# Reading the interface between a minibinder and an MbtH family protein

The binder covers a surface made largely of loops, including an exposed phenylalanine, nearby aliphatic side chains and the target's C-terminal tail. The target is an MbtH family accessory protein for nonribosomal peptide synthetases, from Actinomadura, and the binder is an 80-residue minibinder.

Target sequence: MEFPEWRRTGDPRFPAAANIDGCWLVLRINGFPDHPLWTPFMDGVARPDLAETFPGEGRPLSAPPLDADLAEQVLANVRPFAVYGSENGEPCDDPVCCPVI

Starting binder: GRVVEVKDVEAVQRDAPGPYAYVAEVRSEEGNVEIDVEVESPAEVDLVMAWRLGPGRFRILVLTDREAPVTPTVRFRRPQ

In silico complex, binder last:
Amino acid sequence: MEFPEWRRTGDPRFPAAANIDGCWLVLRINGFPDHPLWTPFMDGVARPDLAETFPGEGRPLSAPPLDADLAEQVLANVRPFAVYGSENGEPCDDPVCCPVI
Amino acid sequence: GRVVEVKDVEAVQRDAPGPYAYVAEVRSEEGNVEIDVEVESPAEVDLVMAWRLGPGRFRILVLTDREAPVTPTVRFRRPQ
């Protein structure tokens, strides 16, 4: 199977997204190497089990940009999970969980 | 602030396909500072991020599209 057609979202915390059969896969970048590089979200639901399957296929960070209005819609249901662990109700308070740039 | 070249950049092995990752730690003599980072590489630099580890201490992450030398430069500035 070919890799997802990645698009750049313009958001530095969730830099890439792809539509897979009508569902949006969004990648959050984490505080690597203290945490895994990616946490995927499928329609706003965390899927860490997919981290090795999707981020390694294609080039999500080299992808062309998503339309800005669509990017806003795609990002809306993942923005509450910008901090590592918040998807499990346990937002990380370690400095490596919140980038400064 | 002066621009300072970061010397001790470590390539971090990843068990998954994807971008190449490089990590560096930098320190300012002043503890209450912000950081600006620029990166030079013959590779395409896909992402640059930084985290504050403590007063004047930062970690920089650089992701590239291929294995290559990575040269970050930093500037420390006082907050407004």

All structures and binding changes described here are computed predictions, not experimental observations. Each mutant is built on and compared with the working design, the best binder up to that point.

## The central patch and the edge of the binder's sheet

The binder's loop residue Val12 rests against target Phe32. Is V12K worth making?

Not for binding: no change is expected, and valine stays. Lysine keeps the contact and also reaches target Pro33, apparently to little effect.

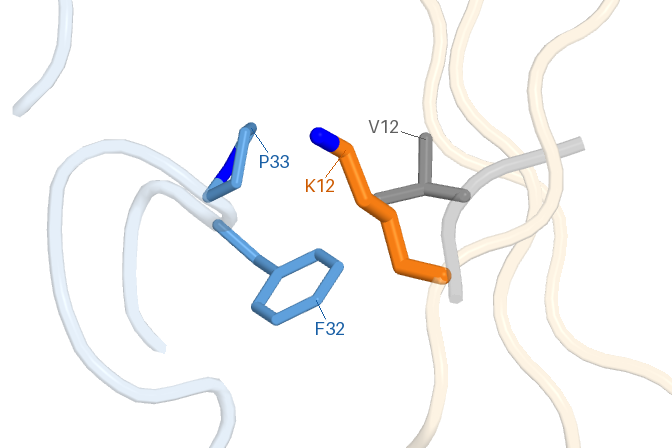
V12K beside target Phe32 and Pro33, with the old side chain gray, the new one orange and target residues blue. Here and below, any dashes link polar atoms that lie close in one sampled model; the description keeps to bonds found in a majority of the models.

Binder Trp51, on strand 4, touches target Gly31, Val96, Cys98 and Pro99 and hydrogen-bonds to the Val96 backbone. Does W51Y hurt binding?

Yes, predicted binding suffers, so tryptophan stays. Tyrosine finds hydrogen bonds to the backbone of target Asn30 and Phe32 but loses the Val96 bond and the Cys98 contact. The smaller ring probably fills this site less well.

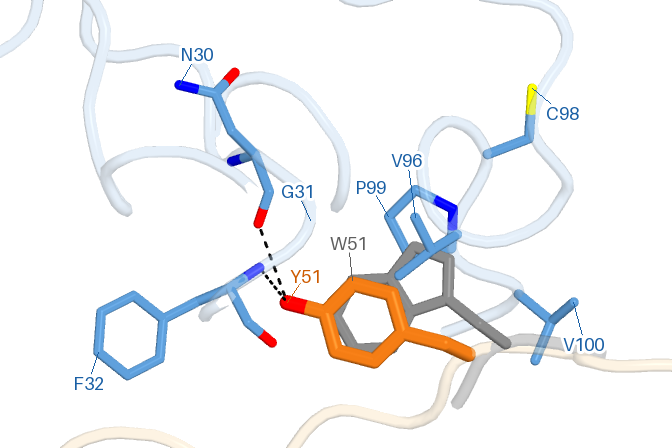
W51Y among target Asn30, Gly31, Phe32, Val96, Cys98 and Pro99.

On strand 4, binder Asp46 touches target Leu61 and hydrogen-bonds to Ser62, while binder Leu47 meets target Ile29 and Leu61. Can D46L with L47F out-bind the working design?

Yes, it is predicted to, and both mutations are carried forward. The nonpolar contacts persist, and binder Ala50 gains a backbone hydrogen bond with target Ile101, although the Ser62 bond and a nearby salt bridge disappear. Burying more nonpolar surface may help, but neither mutation can be credited alone.

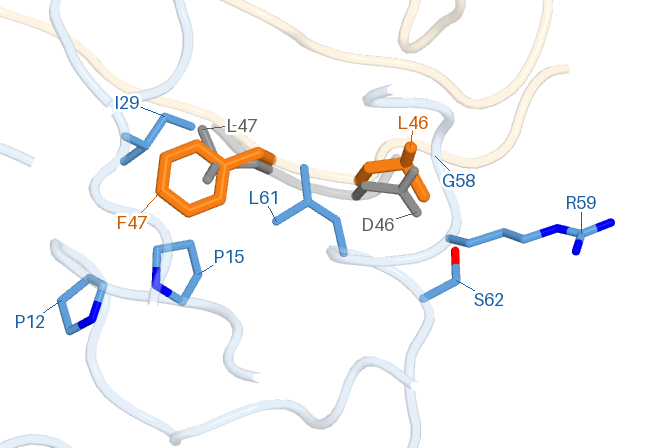
D46L and L47F near target Pro12, Ile29, Leu61 and Ser62.

In the binder's loops, Arg2 has no lasting target contact and Arg14 leans on target Phe32. Are R2E and R14Y tolerated together without loss of affinity?

Yes, and predicted affinity even improves, so both join the working design. Tyr14 covers target Phe32 and Pro33, binder Ala16 settles against target Phe32 and Leu37, and the backbone of binder Pro17 hydrogen-bonds to target Trp38. A better-seated loop is a plausible cause, though the two mutations are not separated.

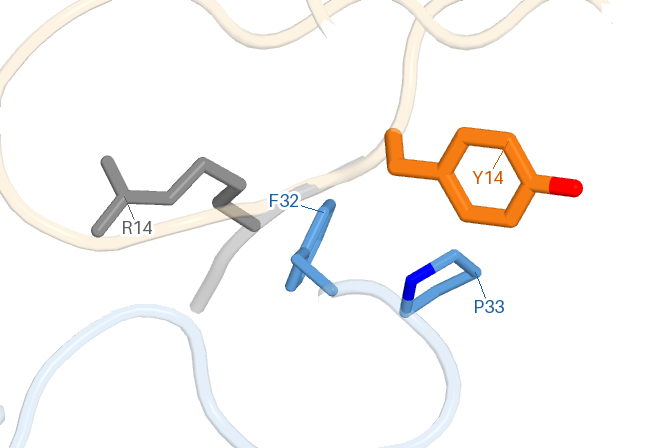
R14Y with target Phe32 and Pro33, the old binder laid onto the new pose.

Binder Leu61, on strand 5, also touches target Phe32. Does L61I give tighter, looser or the same binding?

Much looser, by prediction, and leucine stays. Isoleucine still meets Phe32, but the binder loop around Pro17 loses contacts with target Leu37 and Trp38. The altered side-chain shape may shift how the binder sits.

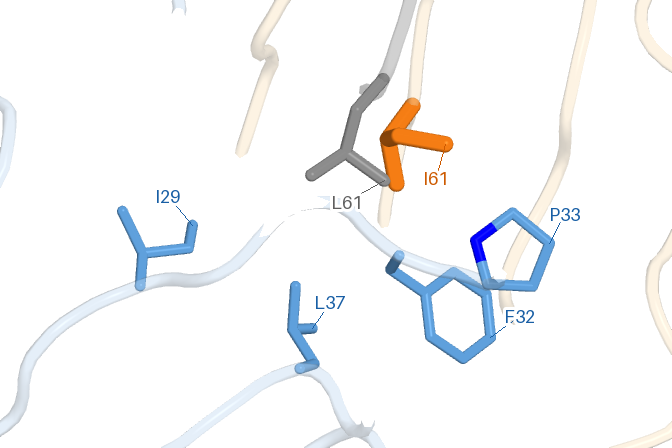
L61I beside target Ile29, Phe32, Pro33 and Leu37.

The binder's loop residue Asp15 only grazes target Phe32, the ring that binder Leu61 contacts. Is D15G with L61F worth making?

Probably not; binding is predicted to fall steeply, and the pair is dropped. Gly15 makes no lasting contact, while Phe61 reaches target Phe32 and Leu37. The same loop contacts vanish as with L61I, suggesting that position 61 needs leucine's shape, though glycine could also loosen the loop.

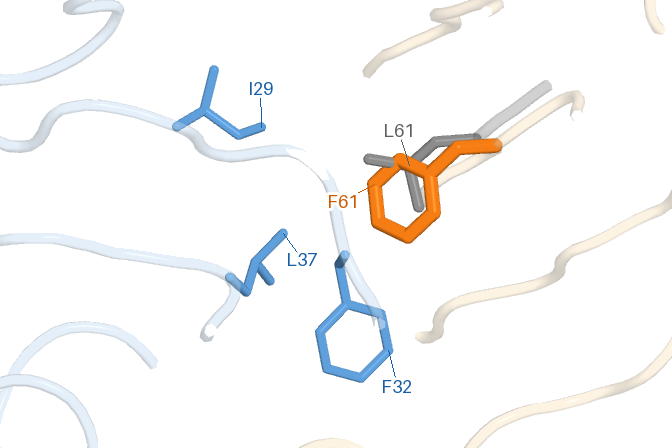
L61F beside target Ile29, Phe32 and Leu37.

Binder Met49, on strand 4, lies against target Pro12, Ile29 and Pro99. Would M49R harm binding?

Yes, modelled binding weakens, so methionine remains. Arginine hydrogen-bonds to the backbone of target Pro12 and Ile101, but leaves Ile29 and approaches target Arg13. Charge repulsion and lost packing likely outweigh the new bonds.

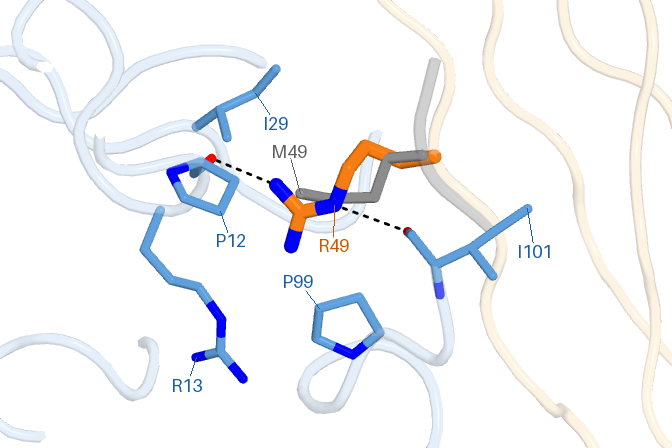
M49R among target Pro12, Arg13, Ile29, Pro99 and Ile101.

## The binder's loop and the neighboring sheet face

Binder Asp15 skims target Phe32, and binder Leu63, on strand 5, touches target Leu37 and Leu61. Can D15Y with L63F beat the working design?

No, its predicted binding falls far short, and neither is kept. Tyr15 rests on Phe32 and Phe63 retains both leucine partners, yet binder Ala16 loses its contacts and Pro17 its hydrogen bond. The added bulk may displace the loop.

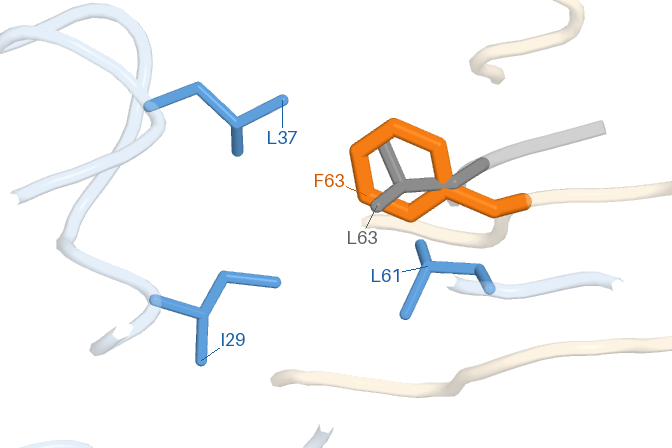
L63F near target Ile29, Leu37 and Leu61.

In that loop, binder Pro17 touches target Glu52 and hydrogen-bonds through its backbone to Trp38. Is P17E tolerated without loss of affinity?

No, a large loss is predicted, and proline stays. Glutamate merely brushes target Gly56, and binder Ala16 and Trp51 also lose contacts. Proline's rigidity probably shapes the loop, and an acid may be unwelcome near target Glu52.

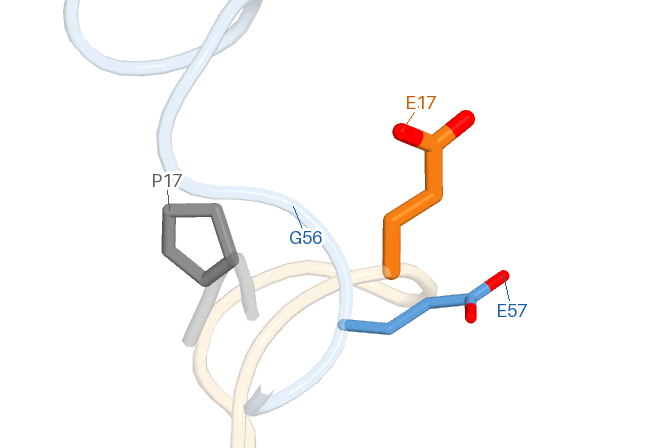
P17E near target Gly56 and Glu57, the old binder laid onto the new pose.

Binder Trp51 spans target Gly31, Val96, Cys98 and Pro99. What is the verdict on W51N: tighter, looser or the same?

Looser, as computed, so tryptophan is retained. Of those partners, asparagine keeps only Pro99. As with tyrosine, a smaller side chain seems unable to replace the broad indole ring.

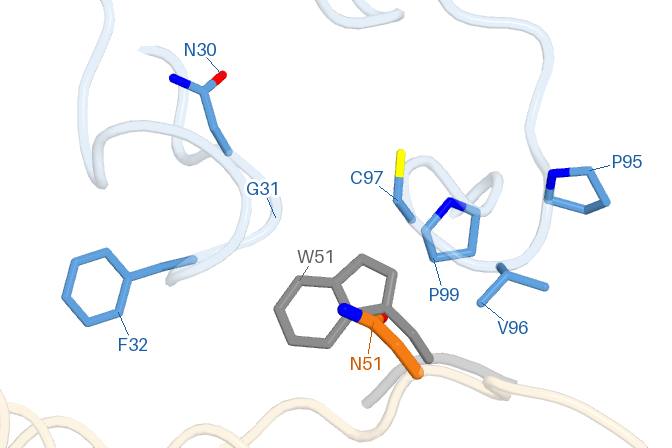
W51N among target Gly31, Val96 and Pro99.

The binder's loop residue Ala16 sits against target Phe32 and Leu37. Is A16Y a worthwhile change?

Probably not; a sharp drop in binding is predicted, and alanine stays. Tyrosine keeps both partners and hydrogen-bonds to the Leu37 backbone, but binder Pro17 and Pro19 lose contacts with target Trp38. The large ring appears to gain its bond at its neighbors' expense.

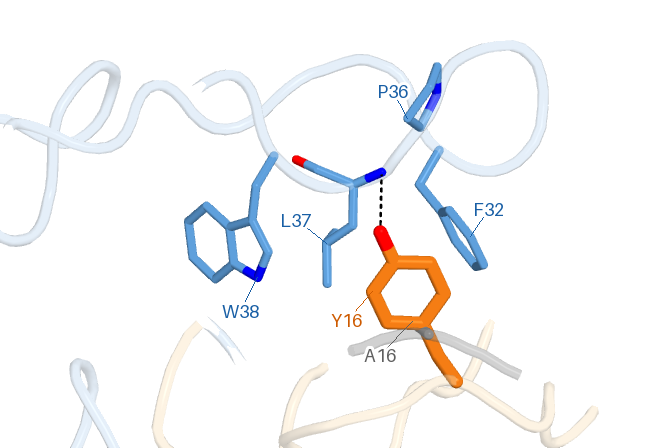
A16Y with target Phe32, Pro36, Leu37 and Trp38.

Binder Val23, on strand 2, touches target Phe32 and Pro33. Binder Arg59, on strand 5, meets that same proline and forms a salt bridge with target Asp34. Do V23L and R59F together hurt binding?

Yes, severely in the prediction, and both are discarded. The mutant cannot be placed reliably on the target, so its contacts are unknown. Losing the salt bridge is one possible cause, and crowding by leucine another.

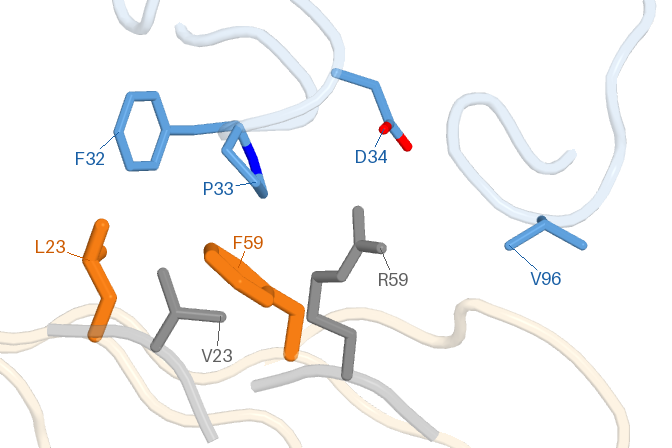
V23L and R59F with target Phe32, Pro33 and Asp34.

## The target's tail and the rim of the site

Binder Ala50, on strand 4, pairs backbone to backbone with target Val100 and touches Ile101, while binder Arg59 pairs with target Asp34. Can A50L with R59W out-bind the working design?

No, it is predicted to bind far worse and is set aside. No dependable bound arrangement emerges. Tryptophan cannot supply the salt bridge and leucine may crowd the tail, so either could be responsible.

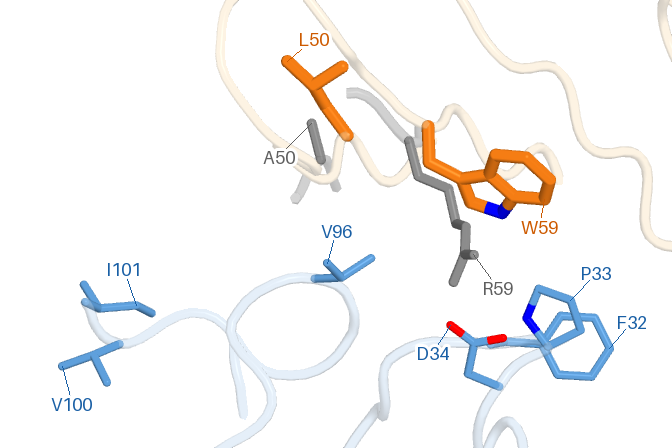
A50L and R59W with target Pro33, Asp34, Val100 and Ile101.

The binder's loop residue Pro42 has no regular target partner, and binder Leu46 touches target Leu61. Are P42E and L46E tolerated together?

Yes, with predicted affinity about unchanged, so the working design stands. Glu46 keeps that contact, forms a salt bridge with target Arg59 and hydrogen-bonds to target Ser62. The cost of taking these polar groups from water may cancel the benefit.

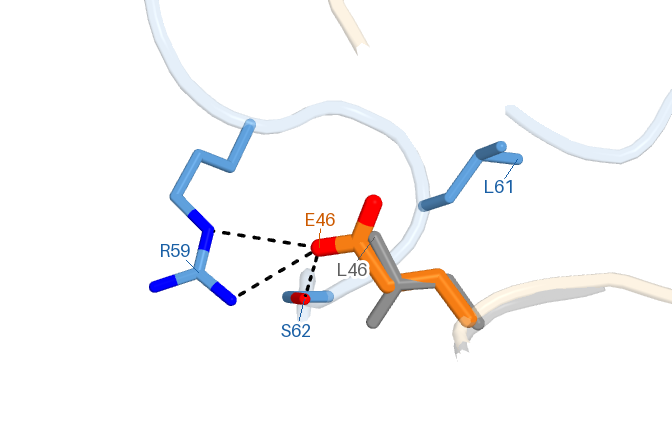
L46E beside target Arg59, Leu61 and Ser62.

Binder Phe47 lies against target Pro12, Pro15 and Ile29. Does F47R make binding tighter, looser or the same?

Tighter, by prediction, and the mutation is carried forward. Arginine rests along target Pro12 and hydrogen-bonds to its backbone. A long nonpolar stem ending in hydrogen-bond donors may suit this spot better than a ring.

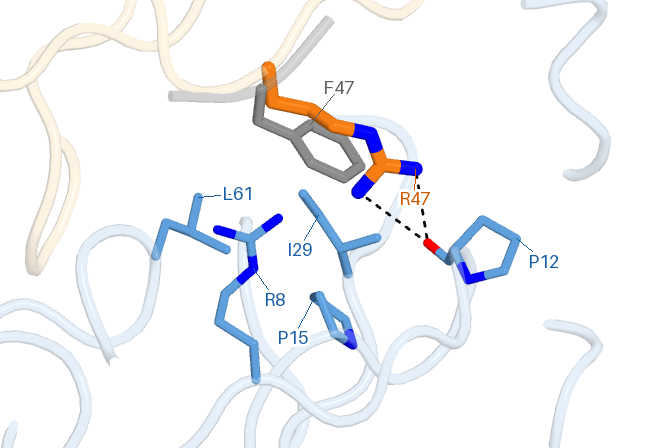
F47R among target Arg8, Pro12, Pro15 and Ile29.

Binder Arg52, on strand 4, grazes target Pro95 and Val100, and binder Phe58, on strand 5, just reaches the same valine. Are R52Q and F58I worth making together?

Not for binding, where no change is expected, and neither is adopted. Gln52 still brushes Pro95, while Ile58 has no lasting contact. Some contacts with target Ile101 also lapse, but the replaced side chains probably contribute little.

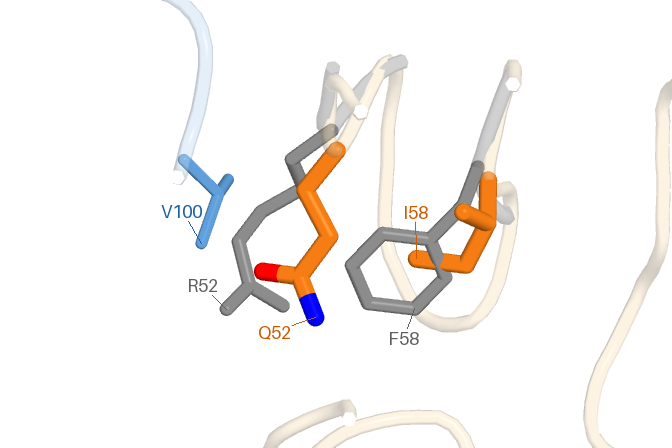
R52Q and F58I near target Val100.

The binder's loop residue Pro19 touches target Leu37 and Trp38, and binder Arg59 meets target Pro33 and Asp34. Does P19L with R59E hurt binding?

Yes, computed binding suffers greatly, and the pair is rejected. There is no trustworthy model of the complex. Glutamate would likely repel Asp34, although removing the proline could also disturb the loop.

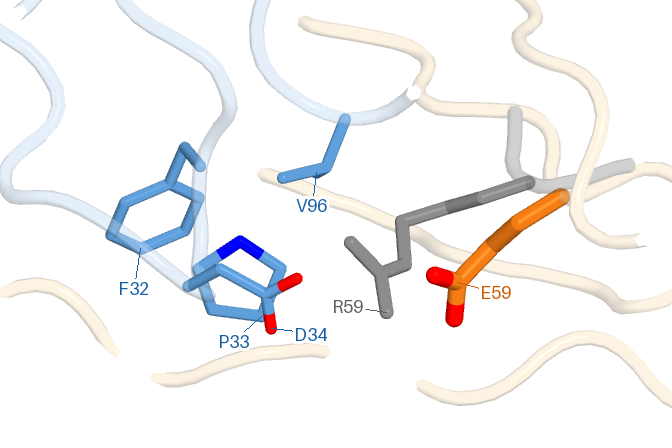
R59E with target Phe32, Pro33 and Asp34, the mutant laid onto the earlier design's pose.

Binder Arg47 hydrogen-bonds to target Pro12, and binder Ala50 pairs with the backbone of target Val100 and Ile101. Can R47N with A50V bind more tightly than the working design?

No, it falls far short in the prediction, and neither is kept. Val50 preserves the backbone pairing, but Asn47 scarcely reaches target Pro12 and Ile29, and binder Ile35 and Val37 lose target Ile101. Both the shorter reach and the extra bulk beside the tail may matter.

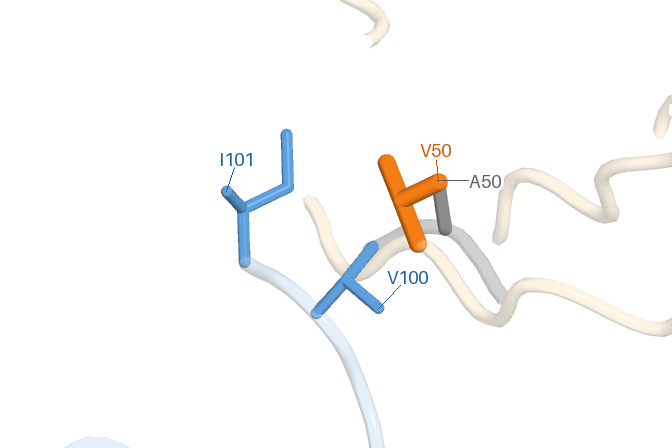
A50V beside target Val100 and Ile101.

## The interface as a whole

The best design carries R2E, R14Y, D46L and L47R, the last reached by way of phenylalanine. It is predicted to bind far better than the starting binder, with a confidently modelled interface.

Final binder: GEVVEVKDVEAVQYDAPGPYAYVAEVRSEEGNVEIDVEVESPAEVLRVMAWRLGPGRFRILVLTDREAPVTPTVRFRRPQ

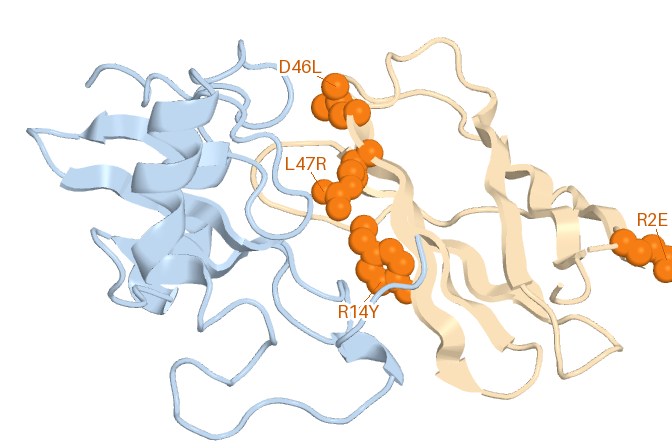
The final complex, with the target pale blue, the binder pale orange and side chains that differ from the start as orange spheres.

The predictions favor a close nonpolar fit around target Phe32, Pro33 and Leu37, supplied by binder Tyr14, Val23, Leu61 and Leu63. In the binder's loop, a small Ala16 and a rigid Pro17 appear to preserve the hold on target Trp38. Along the target's tail, they favor the binder's nonpolar Met49, broad Trp51 and probably a small Ala50, whose backbone pairs with the target's.

Arginine is favored at binder position 47, reaching the backbone of target Pro12, and probably at 59, opposite target Asp34, although that position is never changed alone. Binder position 46 accepts leucine or glutamate. The predictions argue against added bulk at binder position 16, reshaping 61, shrinking 51 and placing a positive charge at 49, near target Arg13. A new hydrogen bond is not expected to help if it costs the packing around it.